# Tuning a nanobody against a UspA domain-containing protein

The most distinctive residue at this site is a valine on a strand of the target, a UspA domain-containing protein. Its backbone is available for hydrogen bonding, and the starting nanobody lays its CDR3 loop alongside it.

Target sequence: MVFADVLSLVMFREILVPTDGSEGARRGVEHALDIGEKYGARIHTLYVVDEGVYATPALSGGELFLEELQDSGEIACEEIVSAAVDRGLDAVSHCVRGTPHREIVDYADEHDIDLIVIGKHGVAGHRHQHLGSCTDRVVRMAGVPVLPV

Starting nanobody: QVQLQESGGGLVQAGESLRLSCAASGGTSSINAMGWFRQAPGKEREFVASILVKQGLPYAMDFVKGRFTISRDNSKNTLYLQMNSLKPEDTAVYYCAADLLLVLTDDEDLYDYWGQGTQVTVSS

Structure prediction before any mutation:
């Protein structure tokens, strides 16, 4: 009984892989699926429509542009869910609007996430640079392990 | 304050194995991740592998997968790097590092504590 501690075998049950379509996010998906297969974890994919994007001049038009971003994020999340299911994993997806690091941390807390696998950088990622600002904030604010890739 | 001491380096021939150790002391209950970095002569320091202390989840660079294994003995507060099938390209000073954040990372700037390094030399 004591020697068959099931809790030590389910170290990671709920893995969050936030995505923004970047190469770092794609690496994050690969790592999350590999870890998920090893531990039998459920995969949570989260796409955050960054409301700050509206302030960029090329993004005028406001609500219609945010809806386009949300539609694109839902497609990206569906692809991740499909990849997880193809590996025999349970997966769920969410697309929300807000501030990326806040939404990621709040989601992790609300859904009892055990591990966050996240790209080091957003769409402008750099191989030899420090963490992007969103990832750095997630690392500092989340109460759970983070794997930046 | 955390102190890290590496050991186990030395001169070996290509194809042989070495196990590096890193003993942690002082304030070690606050350490959440530990890792290994290396620096070859004339090159920048590069990440080798890291591990979450409590969870035991490892992360390693592709160039060492299948040859190097990171592990930790929680009872001794000691980090290990088992290096198999060593190549001359693995010649470097190997550094142990520790991180107070709950992060498994290859970013050296996030590691708060560092050892003095141990030399590994692999001859052909």

Residues are numbered sequentially along each chain, not by an antibody scheme. All structures and binding outcomes here come from computer modelling, and none is measured.

That valine is the target's V146, which pairs with the backbone of binder L102 and L104. Nearby, CDR2 covers a largely nonpolar patch including target F12, I35, L115 and P145, while the later part of CDR3 reaches target K120, H130 and L131. Each round changes the binder and is compared with the working design, the best one so far.

## Round 1: L102W

L102W gives a large predicted loss. In CDR3, leucine rests against target V144 and P145 while its backbone bonds to V146. With tryptophan there is no reliable pose, perhaps because the bulky indole disturbs that pairing.

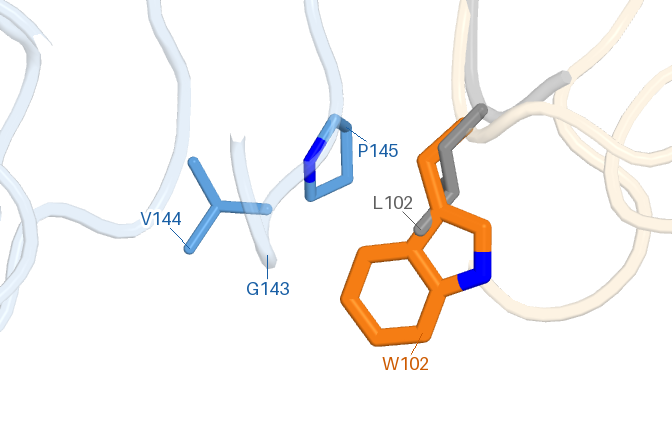
L102W beside target G143, V144 and P145, with the old side chain in gray, the new one in orange and target residues in blue. The close-ups each come from a single predicted structure, whose polar contacts are dashed; the discussion ignores those that don't recur across predictions.

## Round 2: Q55M

Q55M ranks far lower. The CDR2 glutamine lies against target M11, F12 and P145, so methionine looks chemically reasonable, yet the model cannot place the variant with confidence. The contacts don't explain why.

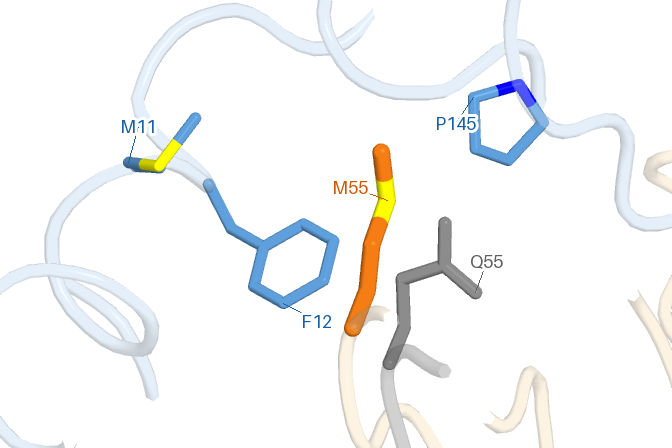
Q55M with target M11, F12 and P145.

## Round 3: Y59E

Y59E makes a much poorer predicted binder. The CDR2 tyrosine covers target H31 and L147, whereas the glutamate variant has no dependable pose. Trading a broad ring for a charge beside leucine is probably costly.

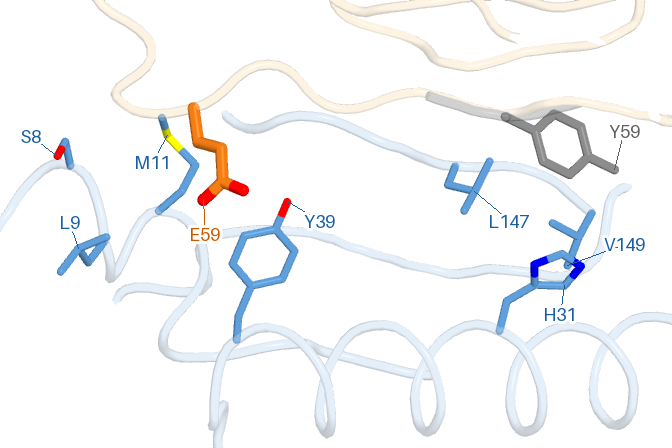
Y59E, laid onto the earlier design's pose, with target residues including H31, L147 and V149.

## Round 4: L102F and D109S

Together, L102F and D109S bring a predicted loss. Phenylalanine keeps leucine's contacts and adds target G143, but serine gives up the aspartate's hydrogen bond and packing with target H130. Binder V103 also loses touch with V146. Either substitution could be responsible.

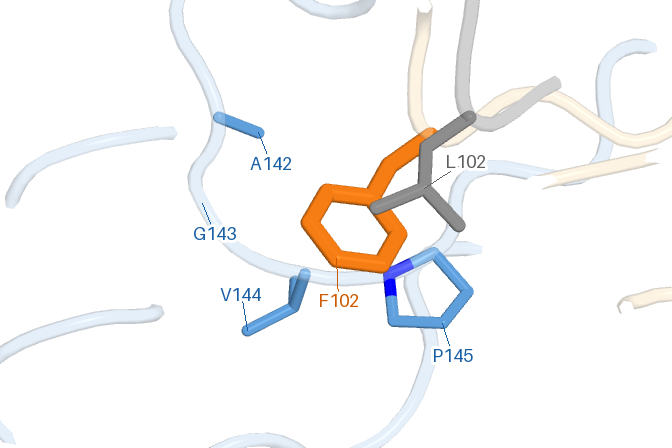
L102F beside target A142, G143, V144 and P145.

## Round 5: L52P

With L52P, the design ranks far lower. Leucine sits against target P145, and the proline variant yields no trustworthy pose. Proline lacks a backbone NH and restricts the chain, which may distort CDR2.

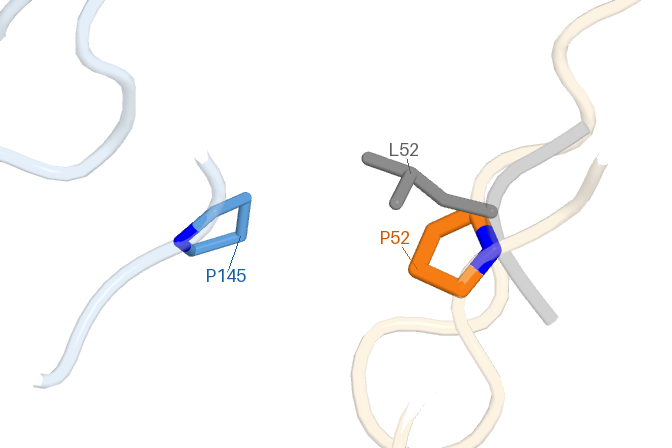
L52P next to target P145.

## Round 6: L110Y

L110Y is a predicted gain. In CDR3, leucine touches only target L131. Tyrosine keeps that contact, reaches V139 and hydrogen-bonds to D136 on a target helix, although binder V103 loses its contact with V146. A ring tipped with a hydroxyl plausibly suits this meeting of nonpolar and acidic surface. L110Y enters the working design.

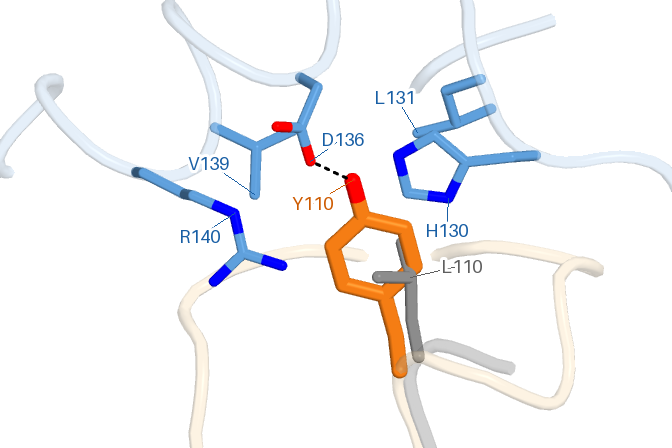
L110Y with target H130, L131, D136, V139 and R140.

## Round 7: L52F

L52F makes a better predicted binder. Both side chains lie against target P145, and elsewhere binder D107 regains a hydrogen bond to H130. Aromatic rings often stack well on proline, but the contacts offer no clear cause. The working design now carries L52F and L110Y.

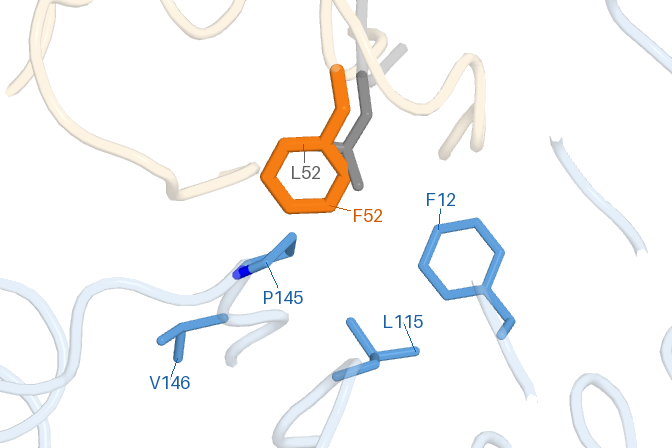
L52F among target F12, L115, P145 and V146.

## Round 8: Y59W

Y59W leaves the ranking about level. Tryptophan retains target H31 and L147 and extends to V149, while binder L57 picks up I35. Either aromatic appears able to cover this surface, and tyrosine stays.

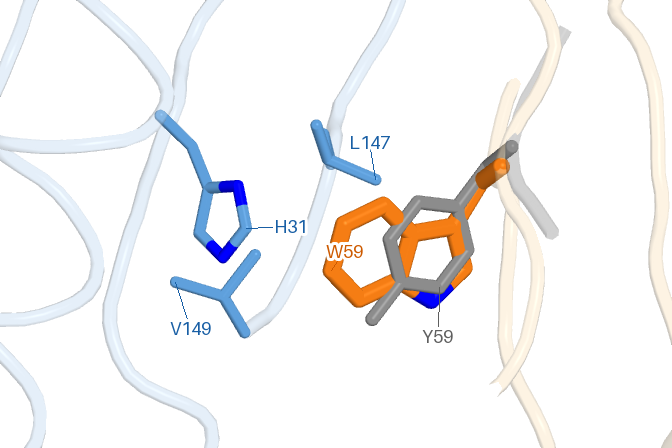
Y59W with target H31, L147 and V149.

## Round 9: D109N

Predicted binding is essentially unchanged by D109N. Aspartate hydrogen-bonds to and rests on target H130, which asparagine only grazes, and binder L57 again picks up I35. Neither the charge nor that bond seems essential. D109 is retained.

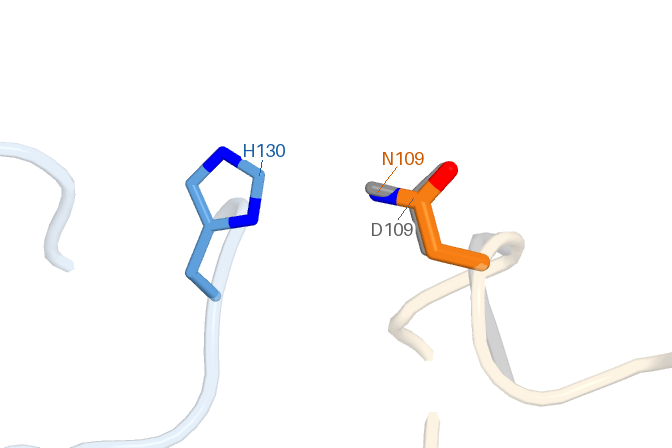
D109N next to target H130.

## Round 10: L102I

L102I ranks lower. Isoleucine makes the same contacts as leucine, with target G143, V144, P145 and the V146 backbone, while target L115 switches from binder L57 to F52. Branching near the backbone may fit less comfortably, though the contacts don't establish that.

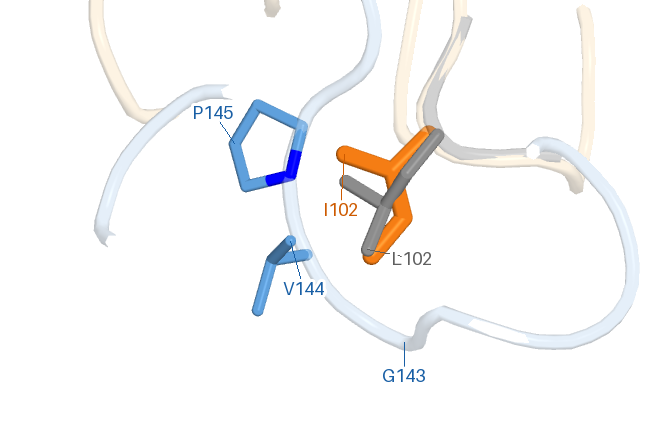
L102I beside target G143, V144 and P145.

## Round 11: Y59D and Y110R

Combining Y59D and Y110R produces a large predicted loss. No convincing pose remains to replace the contacts of Y59 with target H31 and L147, or of Y110 with L131 and D136. The Y59E result suggests that an acid at 59 could be enough, so arginine at 110 cannot be judged separately.

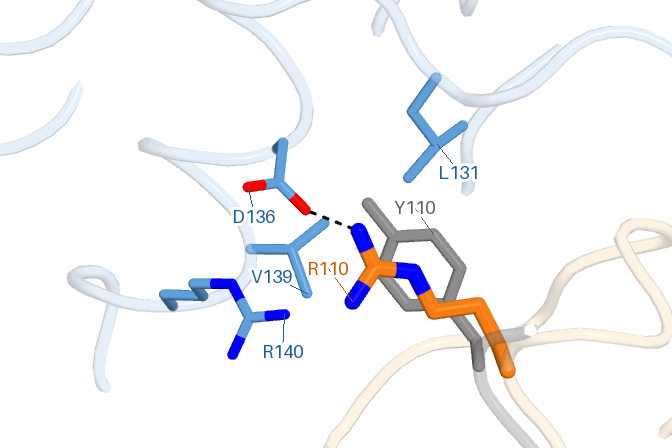
Y110R with target L131, D136, V139 and R140.

## Round 12: D99A and D107Y

The pair D99A and D107Y ranks higher. Binder position 99 has no lasting target contact in either form. At 107, aspartate's hydrogen bond to target H130 gives way to a tyrosine that nestles against K120, Q129, H130 and L131 and hydrogen-bonds to H121. Binder F52 also gains V146, and Y110 bonds to the L131 backbone.

The ring's broad coverage of this target loop is a tempting explanation, but D99A could help by reshaping CDR3, and neither is tested alone. Both join the working design.

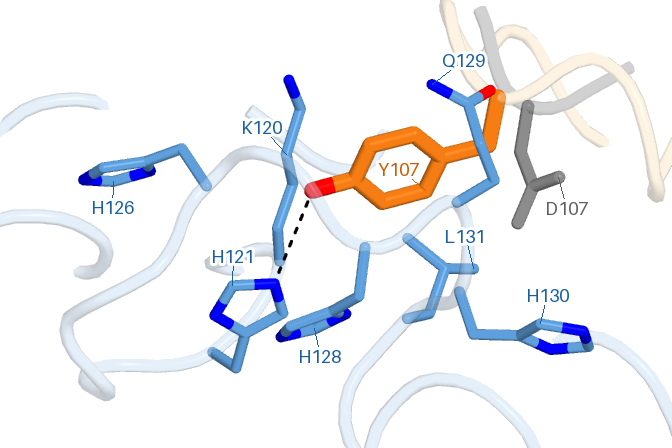
D107Y with target residues including K120, H121, Q129, H130 and L131.

## Round 13: E108R

E108R brings no appreciable predicted change. This CDR3 glutamate bonds to target Q129 through a backbone interaction, and arginine merely brushes Q129. Tolerance of a charge reversal suggests the side chain contributes little. E108 stays.

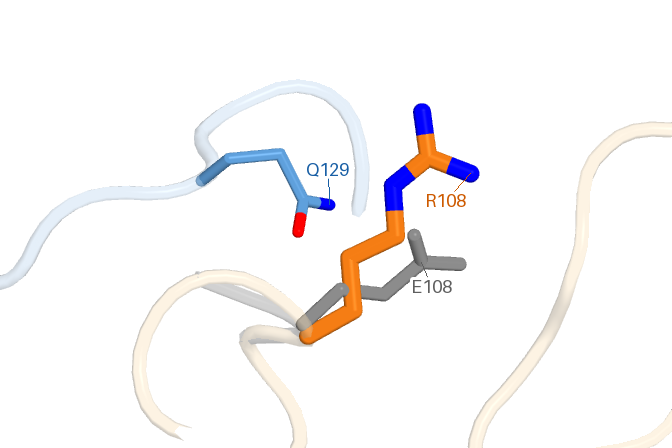
E108R next to target Q129.

## Round 14: E108L

E108L ranks about even with the working design. The Q129 bond disappears, leucine finds no stable partner, and binder F52 loses target V146. That bond appears dispensable, but leucine offers no advantage and is not adopted.

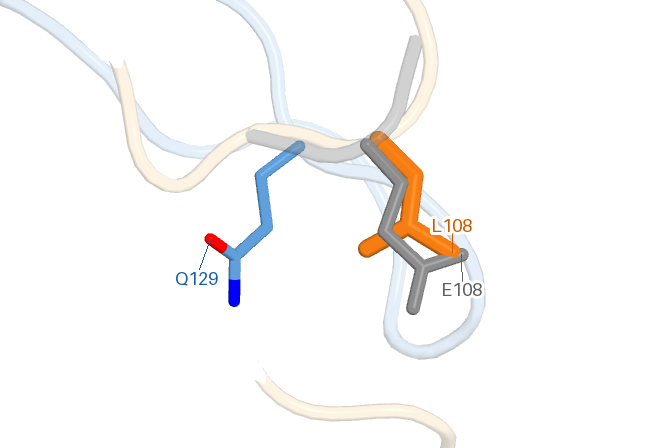
E108L next to target Q129.

## Round 15: L102Y

L102Y is a comparable predicted binder. Tyrosine preserves the contacts with target V144 and P145 and the backbone bond to V146. A ring can therefore fit, at least in this background, and size alone does not account for the results at 102. Leucine is kept.

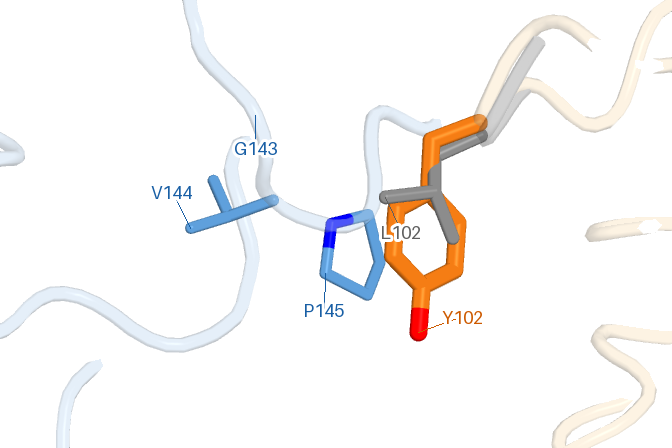
L102Y beside target G143, V144 and P145.

## Round 16: F52I and L102S

F52I with L102S gives a predicted loss. Isoleucine keeps target P145 but not V146. Serine holds the backbone bond to V146 while leaving V144 and P145 without leucine's cover. Reduced nonpolar packing is a likely cause, though the two effects cannot be separated.

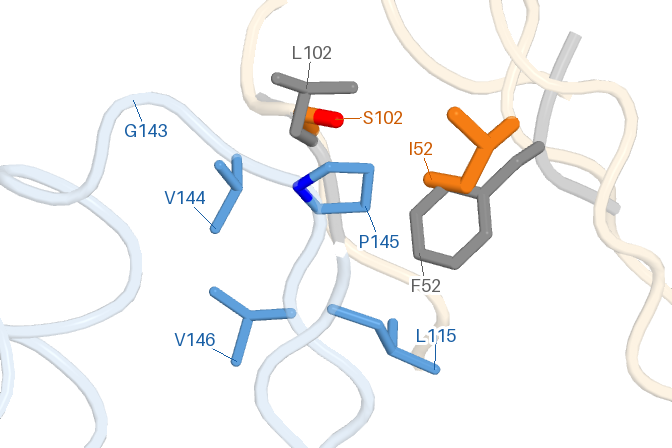
L102S and F52I with target L115, G143, V144, P145 and V146.

## Round 17: F52L

Reverting with F52L hardly moves the ranking. Leucine keeps target P145 and loses V146, while binder T105 gains P148. The advantage of phenylalanine in round 7 may thus depend on the rest of the binder. F52 remains.

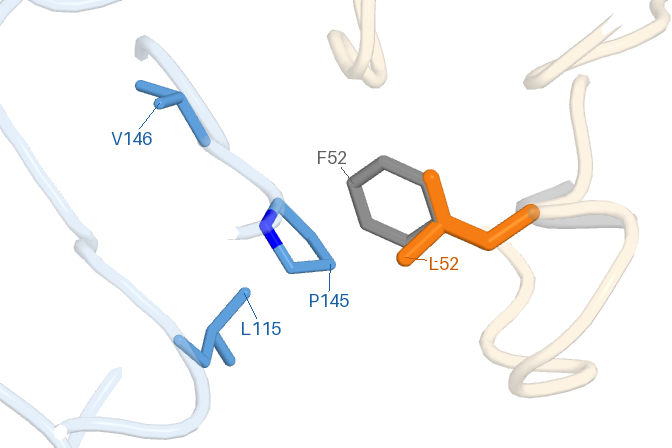
F52L with target L115, P145 and V146.

## Round 18: Q55K and L57A

Q55K and L57A together make a poorer predicted binder. Lysine keeps target F12 but loses M11 and P145, and alanine touches M11 in place of leucine's F12, I35 and L115. Binder F52 also loses V146, and L104 loses L147. Thinner coverage of the nonpolar patch could explain this, without singling out either substitution.

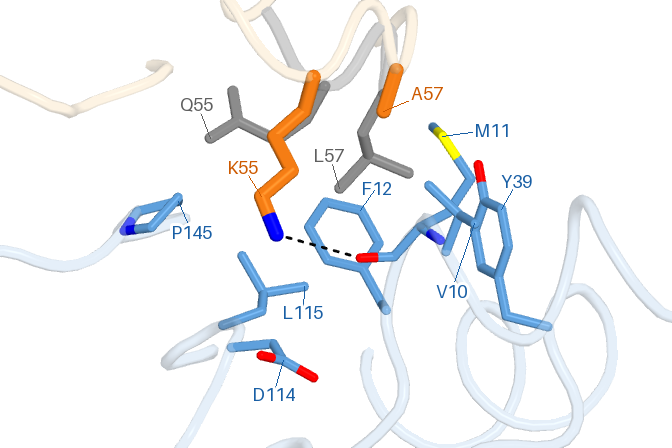
L57A and Q55K with target residues including M11, F12, L115 and P145.

## The resulting design

The best design is the one from round 12, carrying L52F, D99A, D107Y and L110Y. It ranks far higher than the start, and its interface is predicted with confidence.

Final nanobody: QVQLQESGGGLVQAGESLRLSCAASGGTSSINAMGWFRQAPGKEREFVASIFVKQGLPYAMDFVKGRFTISRDNSKNTLYLQMNSLKPEDTAVYYCAAALLLVLTDYEDYYDYWGQGTQVTVSS

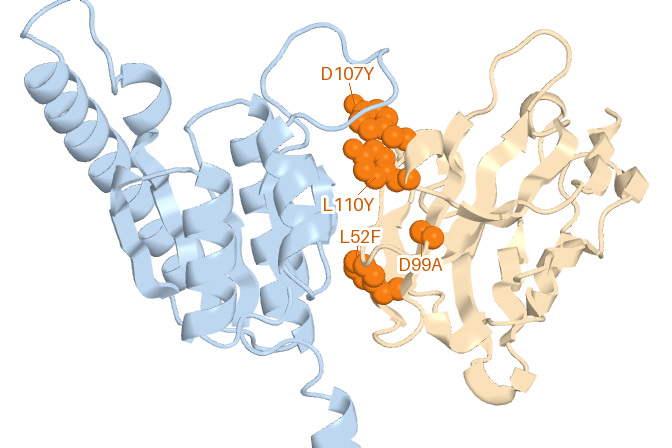
The final complex, with the target in pale blue, the binder in pale orange and side chains that differ from the start as orange spheres.

## What this target wants

The predictions favor a CDR3 that pairs with the target's V146 backbone through binder positions 102 and 104, with nonpolar side chains from 101 to 104 covering V139, V144, P145, L147 and P148. At 102, leucine or tyrosine serves, while tryptophan and isoleucine rank lower.

In CDR2, they favor phenylalanine or leucine at 52 against target P145, glutamine at 55, and an aromatic at 59 over H31 and L147. Leucine at 57 covers F12, I35 and L115, though it is never varied alone. Proline at 52, methionine at 55 and acids at 59 are best avoided.

Further along CDR3, they favor tyrosine at 110, bridging target L131 and D136, and tyrosine at 107 against the loop around H130, supported only in combination with A99. Binder D106 forms a salt bridge to target K120 that goes untested. Position 108 accepts varied chemistry and 109 accepts asparagine, so the predictions give more weight to well-fitted rings and nonpolar packing than to charge at those two positions.